# Fitting a nanobody to a helical patch on a STAS domain

How does a binder cover a greasy surface while satisfying the polar groups scattered around it? This site, on a STAS domain-containing protein from an Acidobacteriota bacterium, is built largely of helical leucines, isoleucines and valines, with an asparagine and a glutamine in adjoining loops. Every structure and effect described here is computed by structure prediction, not measured.

Target sequence: MGQQPPVLVKNFPDCRNQGACRAFLREMEAFLFQSYRPQIIFDLSHVDHMNAAGIDLLLKCIVQIANRDGYLKLASPSAQAALVLELTQLTGVVEIFDAVEGAMESFGVYHLAESHRPEPLPQNP

Starting nanobody: QVQLVESGGGLVQPGGSLRLSCAASGIIGSFNVMGWYRQAPGKQRELVARSPTAPLVIYADSVKGRFTISRDNDKSTVYLQMNSLKPEDTAVYYCNINDVYIDGDRADESWGQGTQVTVSS

Here is the predicted structure of the unmutated complex.
Amino acid sequence: MGQQPPVLVKNFPDCRNQGACRAFLREMEAFLFQSYRPQIIFDLSHVDHMNAAGIDLLLKCIVQIANRDGYLKLASPSAQAALVLELTQLTGVVEIFDAVEGAMESFGVYHLAESHRPEPLPQNP
Amino acid sequence: QVQLVESGGGLVQPGGSLRLSCAASGIIGSFNVMGWYRQAPGKQRELVARSPTAPLVIYADSVKGRFTISRDNDKSTVYLQMNSLKPEDTAVYYCNINDVYIDGDRADESWGQGTQVTVSS
Repeated sequence: MGQQPPVLVKNFPDCRNQGACRAFLREMEAFLFQSYRPQIIFDLSHVDHMNAAGIDLLLKCIVQIANRDGYLKLASPSAQAALVLELTQLTGVVEIFDAVEGAMESFGVYHLAESHRPEPLPQNP
Repeated sequence: QVQLVESGGGLVQPGGSLRLSCAASGIIGSFNVMGWYRQAPGKQRELVARSPTAPLVIYADSVKGRFTISRDNDKSTVYLQMNSLKPEDTAVYYCNINDVYIDGDRADESWGQGTQVTVSS
């Protein structure tokens, strides 16, 4: 019987609080130091405003996760965050989902019942 | 208002190389995405390569391994090194920039006038 690899869900911070932003980066660096091909979801539901510092944090995480041959997916962006991700064209770099559940299902993790694998949003603007 | 100056196009034999350059001025947004697109006669404009920021680079499948995009942020310049050129690479190549005002939730898109690349025996 096959086992699903673990999927880590992290609450991405609102980087108008720069202390939270720096703490998140250090936490991710510590986690990734010992990780093998990590599968990670950033839950953006707590990001009330995606600012330039938030994009900088996201870019650093994308690079560091890729350096560990990992996969990063984003979930639950606000309308403003989704717009910023589109304007910066990061929608073509990472897969983005309306909800964490859909992102988990894309890694092959299912909740209470079997369902069809969700399709990610289009990535080439 | 961003201005783009393209150079480096021309006629080359199959298997040859060209290097395209695009210098941008007037960038004022907090983030900028630079890239190259191309359009062959009778076809839609298609992505060749773009770089939201180093080291993030996105290539069209048809050019992976043959083309390399790079940026010199000090000069606001993007380059496209094109190796192992094939006749199907014949197109007008356009430089593109999206000058992004992240904290203003908007971007200004600008295009160069294009430079012809012709790969022919």

Numbering runs sequentially along each chain, with no antibody scheme. Each step makes substitutions in the current lead, the best binder so far.

## Step 1: Ile58 to Gln, Asp103 to Ser

Binder Ile58, in CDR2, rests on target Gly92 and Val93, while Asp103, in CDR3, hydrogen-bonds to the backbone of target Ala52. Substituting Gln and Ser is expected to weaken the complex greatly.

No reliable pose emerges, so the new contacts are unknown. An amide may suit the nonpolar patch poorly, or serine may miss the hydrogen bond. The starting design remains the lead.

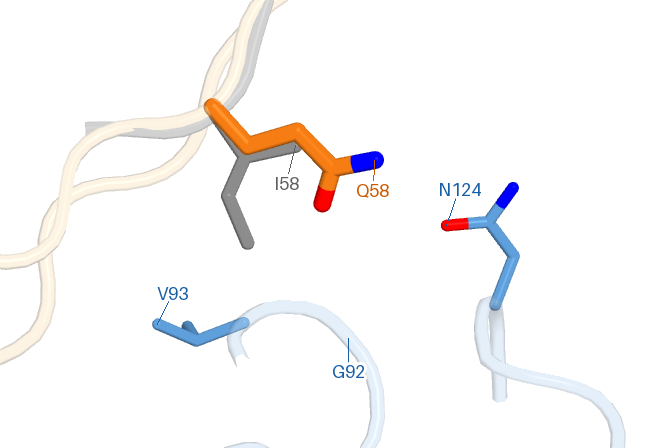
Ile58 to Gln, overlaid on the earlier pose, with the old side chain gray, the new one orange and target Gly92, Val93 and Asn124 blue. In every panel, a dashed line is a polar contact in that particular model; the text goes by what most predictions agree on, which may be fewer bonds.

## Step 2: Arg50 to Asn, Ile102 to Val, Asp103 to Met

Binder Arg50, in CDR2, hydrogen-bonds to target Gln89. In CDR3, Ile102 nestles among target Asn51, Ala52, Ile55 and Thr88, beside the backbone bond made by binder Asp103. After these substitutions, the binder is predicted to hold the target far more loosely than the current lead does.

Its placement is uncertain. Two hydrogen bonds and some packing are at risk together, so no single cause stands out.

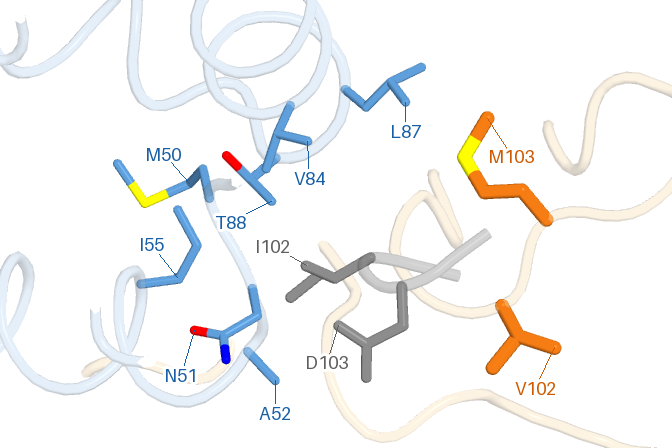
Ile102 to Val and Asp103 to Met, overlaid on the earlier pose near target Asn51, Ala52, Ile55 and Thr88.

## Step 3: Pro52 to Ile, Ala107 to Ser

Pro52, in CDR2, only grazes target Thr88, Gln89 and Val93, and Ala107, in CDR3, brushes target Leu87. Following the change to Ile and Ser, the target is expected to be bound much worse.

The variant has no dependable pose, and such light original contacts do not explain the loss.

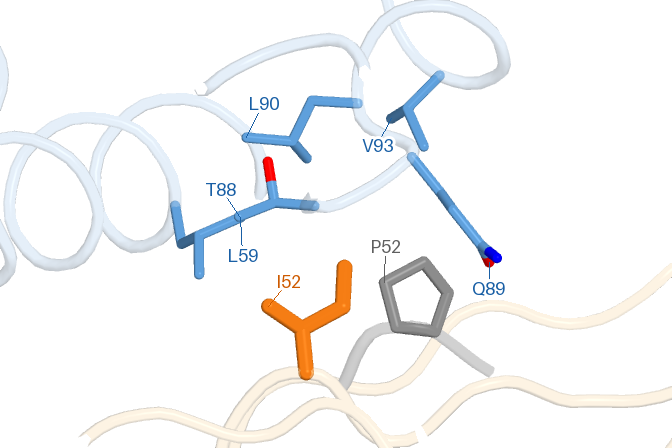
Pro52 to Ile, with target Thr88, Gln89, Leu90 and Val93.

## Step 4: Pro52 to Ile, Asp103 to Glu, Asp105 to Gly

The same substitution of the lightly engaged Pro52 now comes with two in CDR3, where Asp103 bonds to the target's Ala52 backbone and Asp105 to target Gln80. The predicted verdict on binding is an improvement, and this variant becomes the current lead.

Binder Ile52 now packs against target Leu90. Glu103 only skims target Ala52, and Gly105 trades its hydrogen bond for faint contact with target Leu83 and Leu87. Added hydrophobic packing and one less charge near those leucines may outweigh the lost bonds. Since Ile52 also appears in step 3, either Ser107 does harm there or the CDR3 changes help here, or both.

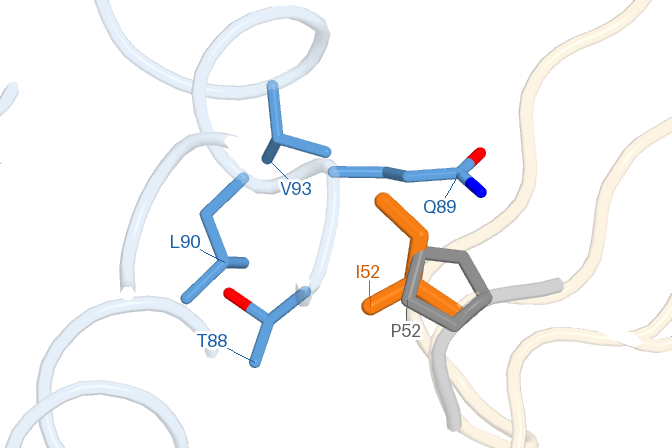
Pro52 to Ile, beside target Thr88, Gln89, Leu90 and Val93.

## Step 5: Thr53 to Leu, Leu56 to Glu

In CDR2, Thr53 leans on target Leu59, and Leu56 covers target Ile62 and Val93. Should the binder carry Leu and Glu here, its predicted affinity falls sharply.

Binder Leu53 still meets target Leu59, but Glu56 keeps only target Val93. Losing the Ile62 contact and setting a carboxylate against hydrocarbon is the likelier cause, though it is not tested alone.

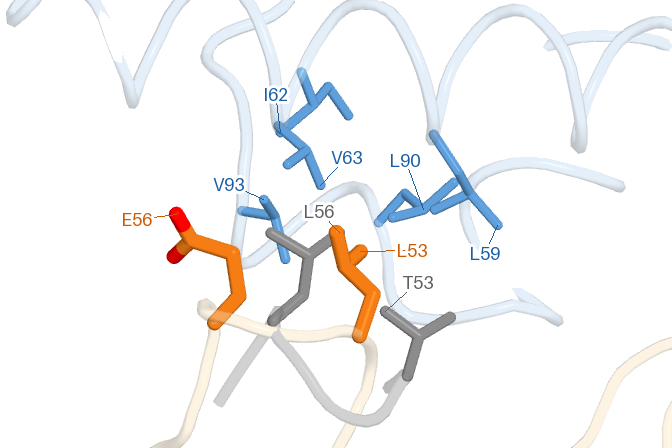
Leu56 to Glu and Thr53 to Leu, with target Leu59, Ile62 and Val93.

## Step 6: Ile102 to Met, Glu103 to Tyr

In the current lead, Ile102 contacts target Asn51, Ala52, Ile55, Val84 and Thr88, while binder Glu103 just reaches target Ala52. Relative to that lead, the Met and Tyr variant is predicted to bind far worse.

No trustworthy pose results. Flexible, unbranched methionine may fill the space less snugly, or tyrosine may be too bulky next door.

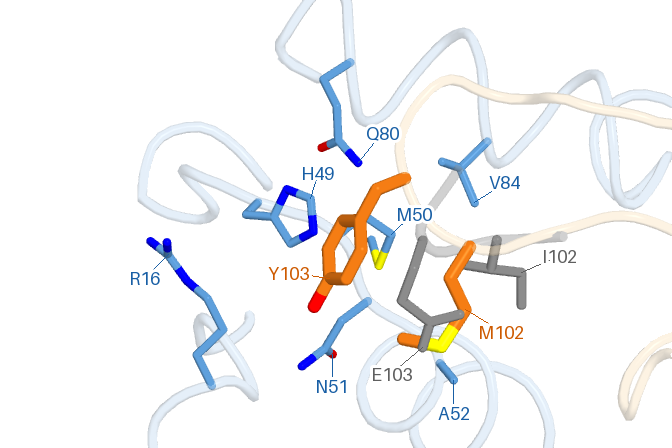
Ile102 to Met and Glu103 to Tyr, overlaid on the earlier pose near target Asn51, Ala52 and Val84.

## Step 7: Phe31 to Asn, Leu56 to His

Phe31, in CDR1, lies across target Ile55, Leu59 and Thr88, and binder Leu56 sits on target Ile62 and Val93. Substituting Asn and His is expected to weaken the complex severely.

The binder cannot be placed with confidence. Both changes put polar groups where nonpolar surfaces meet, which plausibly costs burial at two points.

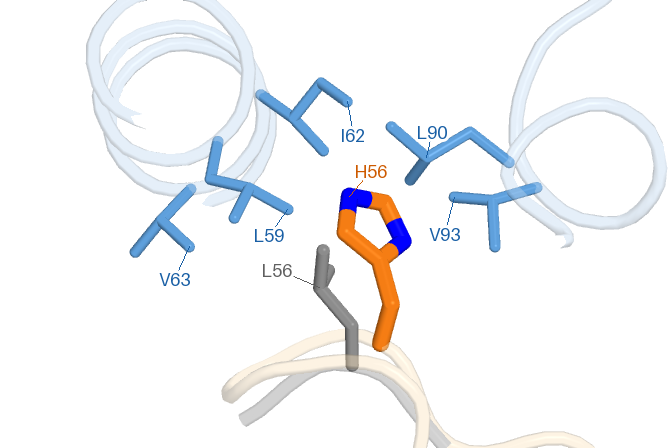
Leu56 to His, overlaid on the earlier pose near target Leu59, Ile62 and Val93.

## Step 8: Arg50 to Lys, Ile102 to Asp

Binder Arg50 both bonds to and lies against target Gln89, while Ile102 occupies its niche by target Ile55 and Val84. After the change to Lys and Asp, the modelled hold on the target is much looser.

The binder adopts a different pose. Its Lys50 scarcely reaches target Gln89, and Asp102 has only glancing contact with target His49 and Gln80. A charge is probably unwelcome in the old niche, and lysine may not reproduce arginine's bonding geometry.

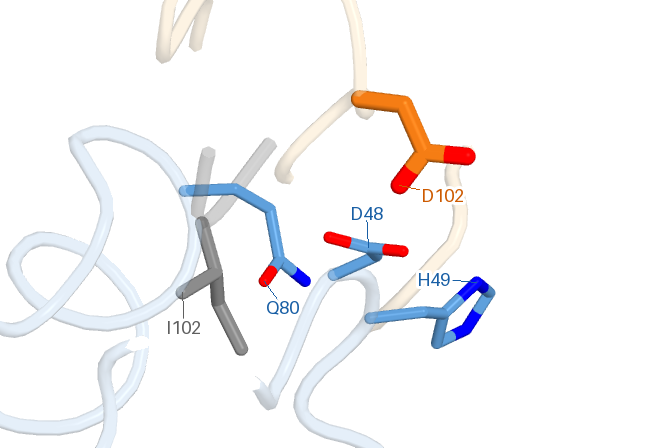
Ile102 to Asp, with the old binder overlaid on the new pose near target Asp48, His49 and Gln80.

## Step 9: Val33 to Thr, Ile52 to Leu, Glu103 to Tyr

Val33, in CDR1, abuts target Thr88 and Gln89. Binder Ile52 meets target Leu90, and Glu103 brushes target Ala52. Following these substitutions, the target is predicted to be bound far worse than by the current lead.

There is no reliable pose to inspect. Tyr103 is a suspect shared with step 6, but a new hydroxyl at 33 or altered branching at 52 could also disturb the fit.

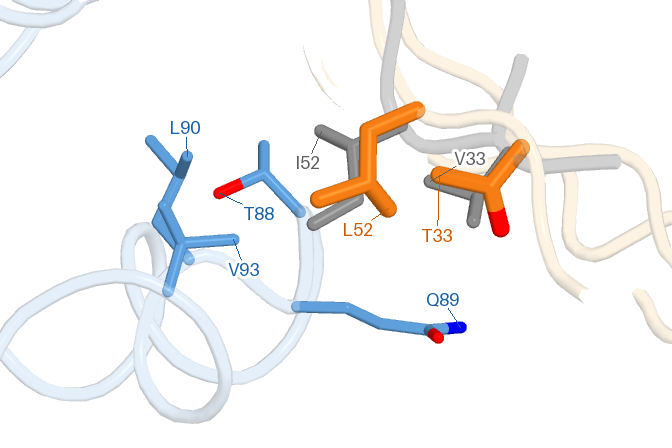
Ile52 to Leu and Val33 to Thr, overlaid on the earlier pose near target Thr88, Gln89 and Leu90.

## Step 10: Arg50 to Phe, Ala107 to Val

Binder Arg50 hydrogen-bonds to target Gln89, and Ala107 makes slight contact with target Leu87. With Phe and Val in their places, the computed verdict is greatly worsened binding.

Binder Phe50 packs against target Gln89 and Val93, and Val107 against target Leu87. However, the hydrogen bond is gone, and binder Thr53 no longer rests on target Leu59. The added hydrophobic contact apparently does not repay those losses.

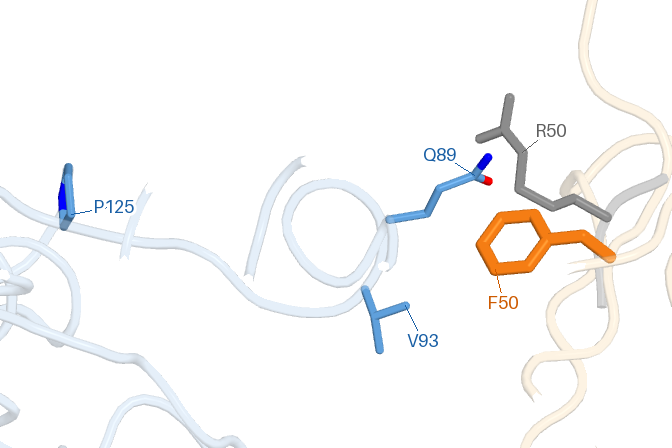
Arg50 to Phe, with target Gln89, Val93 and Pro125.

## Step 11: Ile28 to Thr, Ser30 to Asn

Neither Ile28 nor Ser30, both in CDR1, touches the target consistently. Should the binder carry Thr and Asn here, its affinity is expected to rise. Both substitutions join the current lead.

Binder Thr28 still has no steady contact, and Asn30 only grazes target Ala52. These contacts do not explain the gain, although an effect on loop shape is possible.

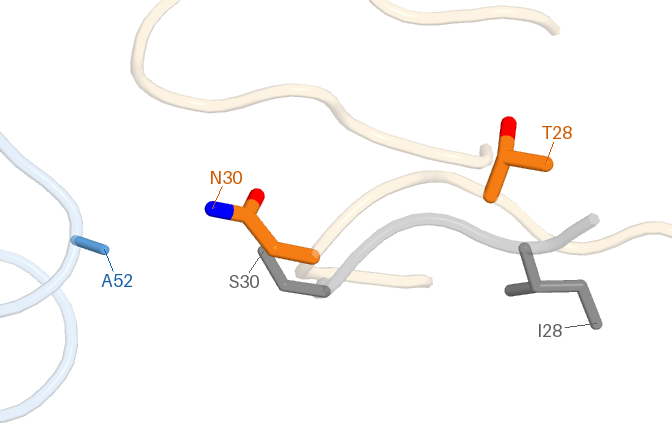
Ser30 to Asn and Ile28 to Thr, with target Ala52.

## Step 12: Arg50 to Val, Asn98 to Asp, Gly105 to Trp

Target Gln89 is bonded by binder Arg50 and brushed by Asn98 of CDR3. Binder Gly105 skims target Leu83 and Leu87. Relative to the current lead, this triple substitution is predicted to bind much worse.

The pose is unresolved. Valine cannot supply arginine's hydrogen bond, aspartate adds a charge nearby, and tryptophan may crowd the target helix.

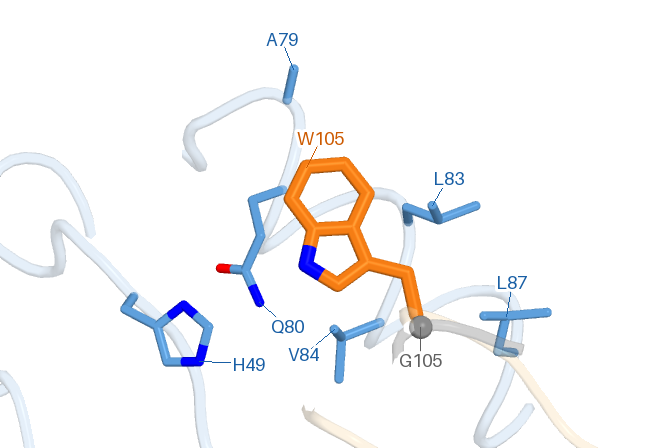
Gly105 to Trp, with target Gln80, Leu83, Val84 and Leu87.

## Step 13: Arg50 to Asp, Leu56 to Arg, Asn98 to Ser

Binder Arg50 and, more lightly, Asn98 touch target Gln89, while Leu56 covers target Ile62 and Val93. Replacing all three is expected to leave the complex far weaker.

No convincing pose appears. Reversing the charge at 50 and bringing a charge onto the hydrophobic patch at 56 are both plausible causes.

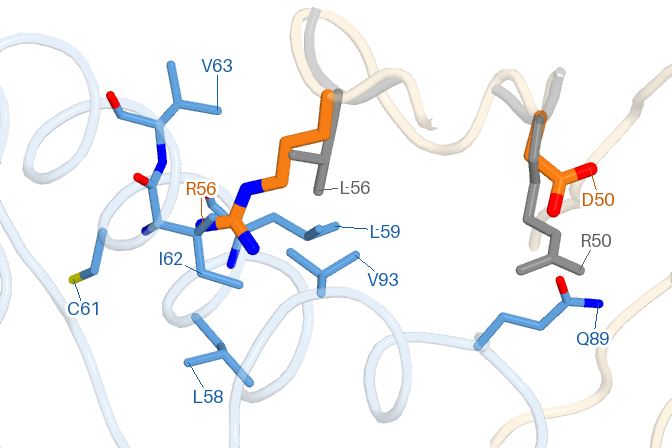
Leu56 to Arg and Arg50 to Asp, overlaid on the earlier pose near target Ile62, Gln89 and Val93.

## Step 14: Ile102 to Val, Gly105 to Ser, Ala107 to Val

In CDR3, Ile102 fills its niche by target Ile55 and Val84, while Gly105 and Ala107 lightly touch the helix bearing target Leu87. After these substitutions, the binder is predicted to grip far more loosely.

Its position is again uncertain. Valine at 102, also present in step 2, removes a carbon from a well-packed spot, and the larger residues at 105 and 107 may strain the loop.

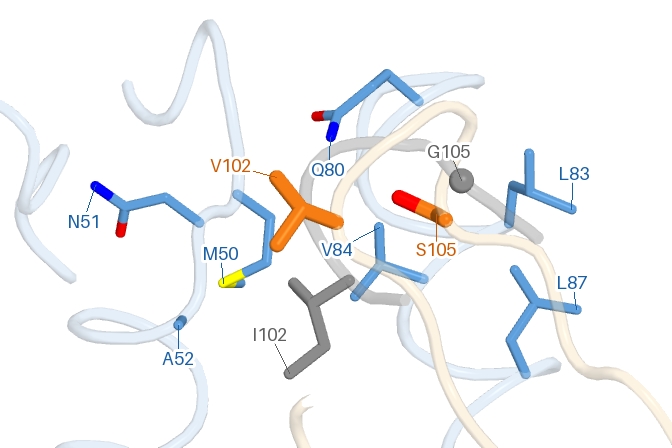
Ile102 to Val and Gly105 to Ser, overlaid on the earlier pose near target Asn51, Ala52, Leu83, Val84 and Leu87.

## Step 15: Thr53 to Ile, Arg106 to Tyr

Binder Thr53 rests on target Leu59, and Arg106, in CDR3, just reaches target Leu87. Following the change to Ile and Tyr, the target is expected to be bound worse, so the current lead stands.

Both new residues keep the same contacts, which leaves the decline unexplained.

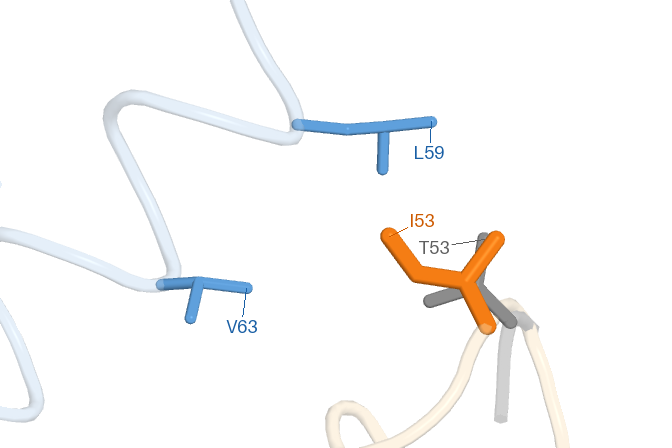
Thr53 to Ile, with target Leu59 and Val63.

## The best design

The best design is the lead from step 11, predicted to bind better than the start and with a confidently modelled interface. It carries Ile28 to Thr, Ser30 to Asn, Pro52 to Ile, Asp103 to Glu and Asp105 to Gly. In this model, its Glu103 hydrogen-bonds to the backbone of target Ala52.

Final nanobody: QVQLVESGGGLVQPGGSLRLSCAASGITGNFNVMGWYRQAPGKQRELVARSITAPLVIYADSVKGRFTISRDNDKSTVYLQMNSLKPEDTAVYYCNINDVYIEGGRADESWGQGTQVTVSS

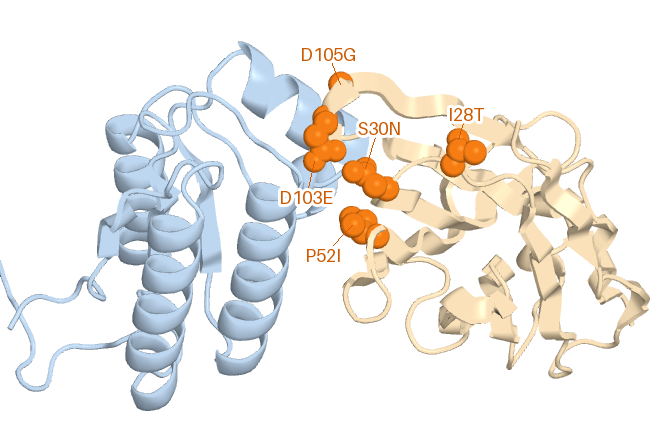
The final complex, with the target pale blue, the binder pale orange and the substituted side chains as orange spheres.

## What this target wants

Because substitutions always come in groups, preferences at single positions are inferences. The predictions favor a closely fitted hydrophobic face: binder Phe31 on target Ile55 and Leu59, Val33 on target Thr88, Ile52 on target Leu90, Pro55 on target Val63, Leu56 and Ile58 around target Val93, and Val100 on target Leu87. Binder Ile102 has the widest reach, and every variant replacing it, even with Val or Met, fares far worse.

Among polar contacts, the predictions favor Arg50 facing target Gln89 and an acidic residue at 103 by the target's Ala52 backbone. The bond to target Gln80 can be given up. They also favor keeping Thr53, small residues at 105 and 107, and the polar pair Thr28 and Asn30 at the binder's rim.

They disfavor polar or charged side chains at binder positions 31, 56, 58 and 102, and extra hydrophobic bulk gained at the expense of Arg50's hydrogen bond.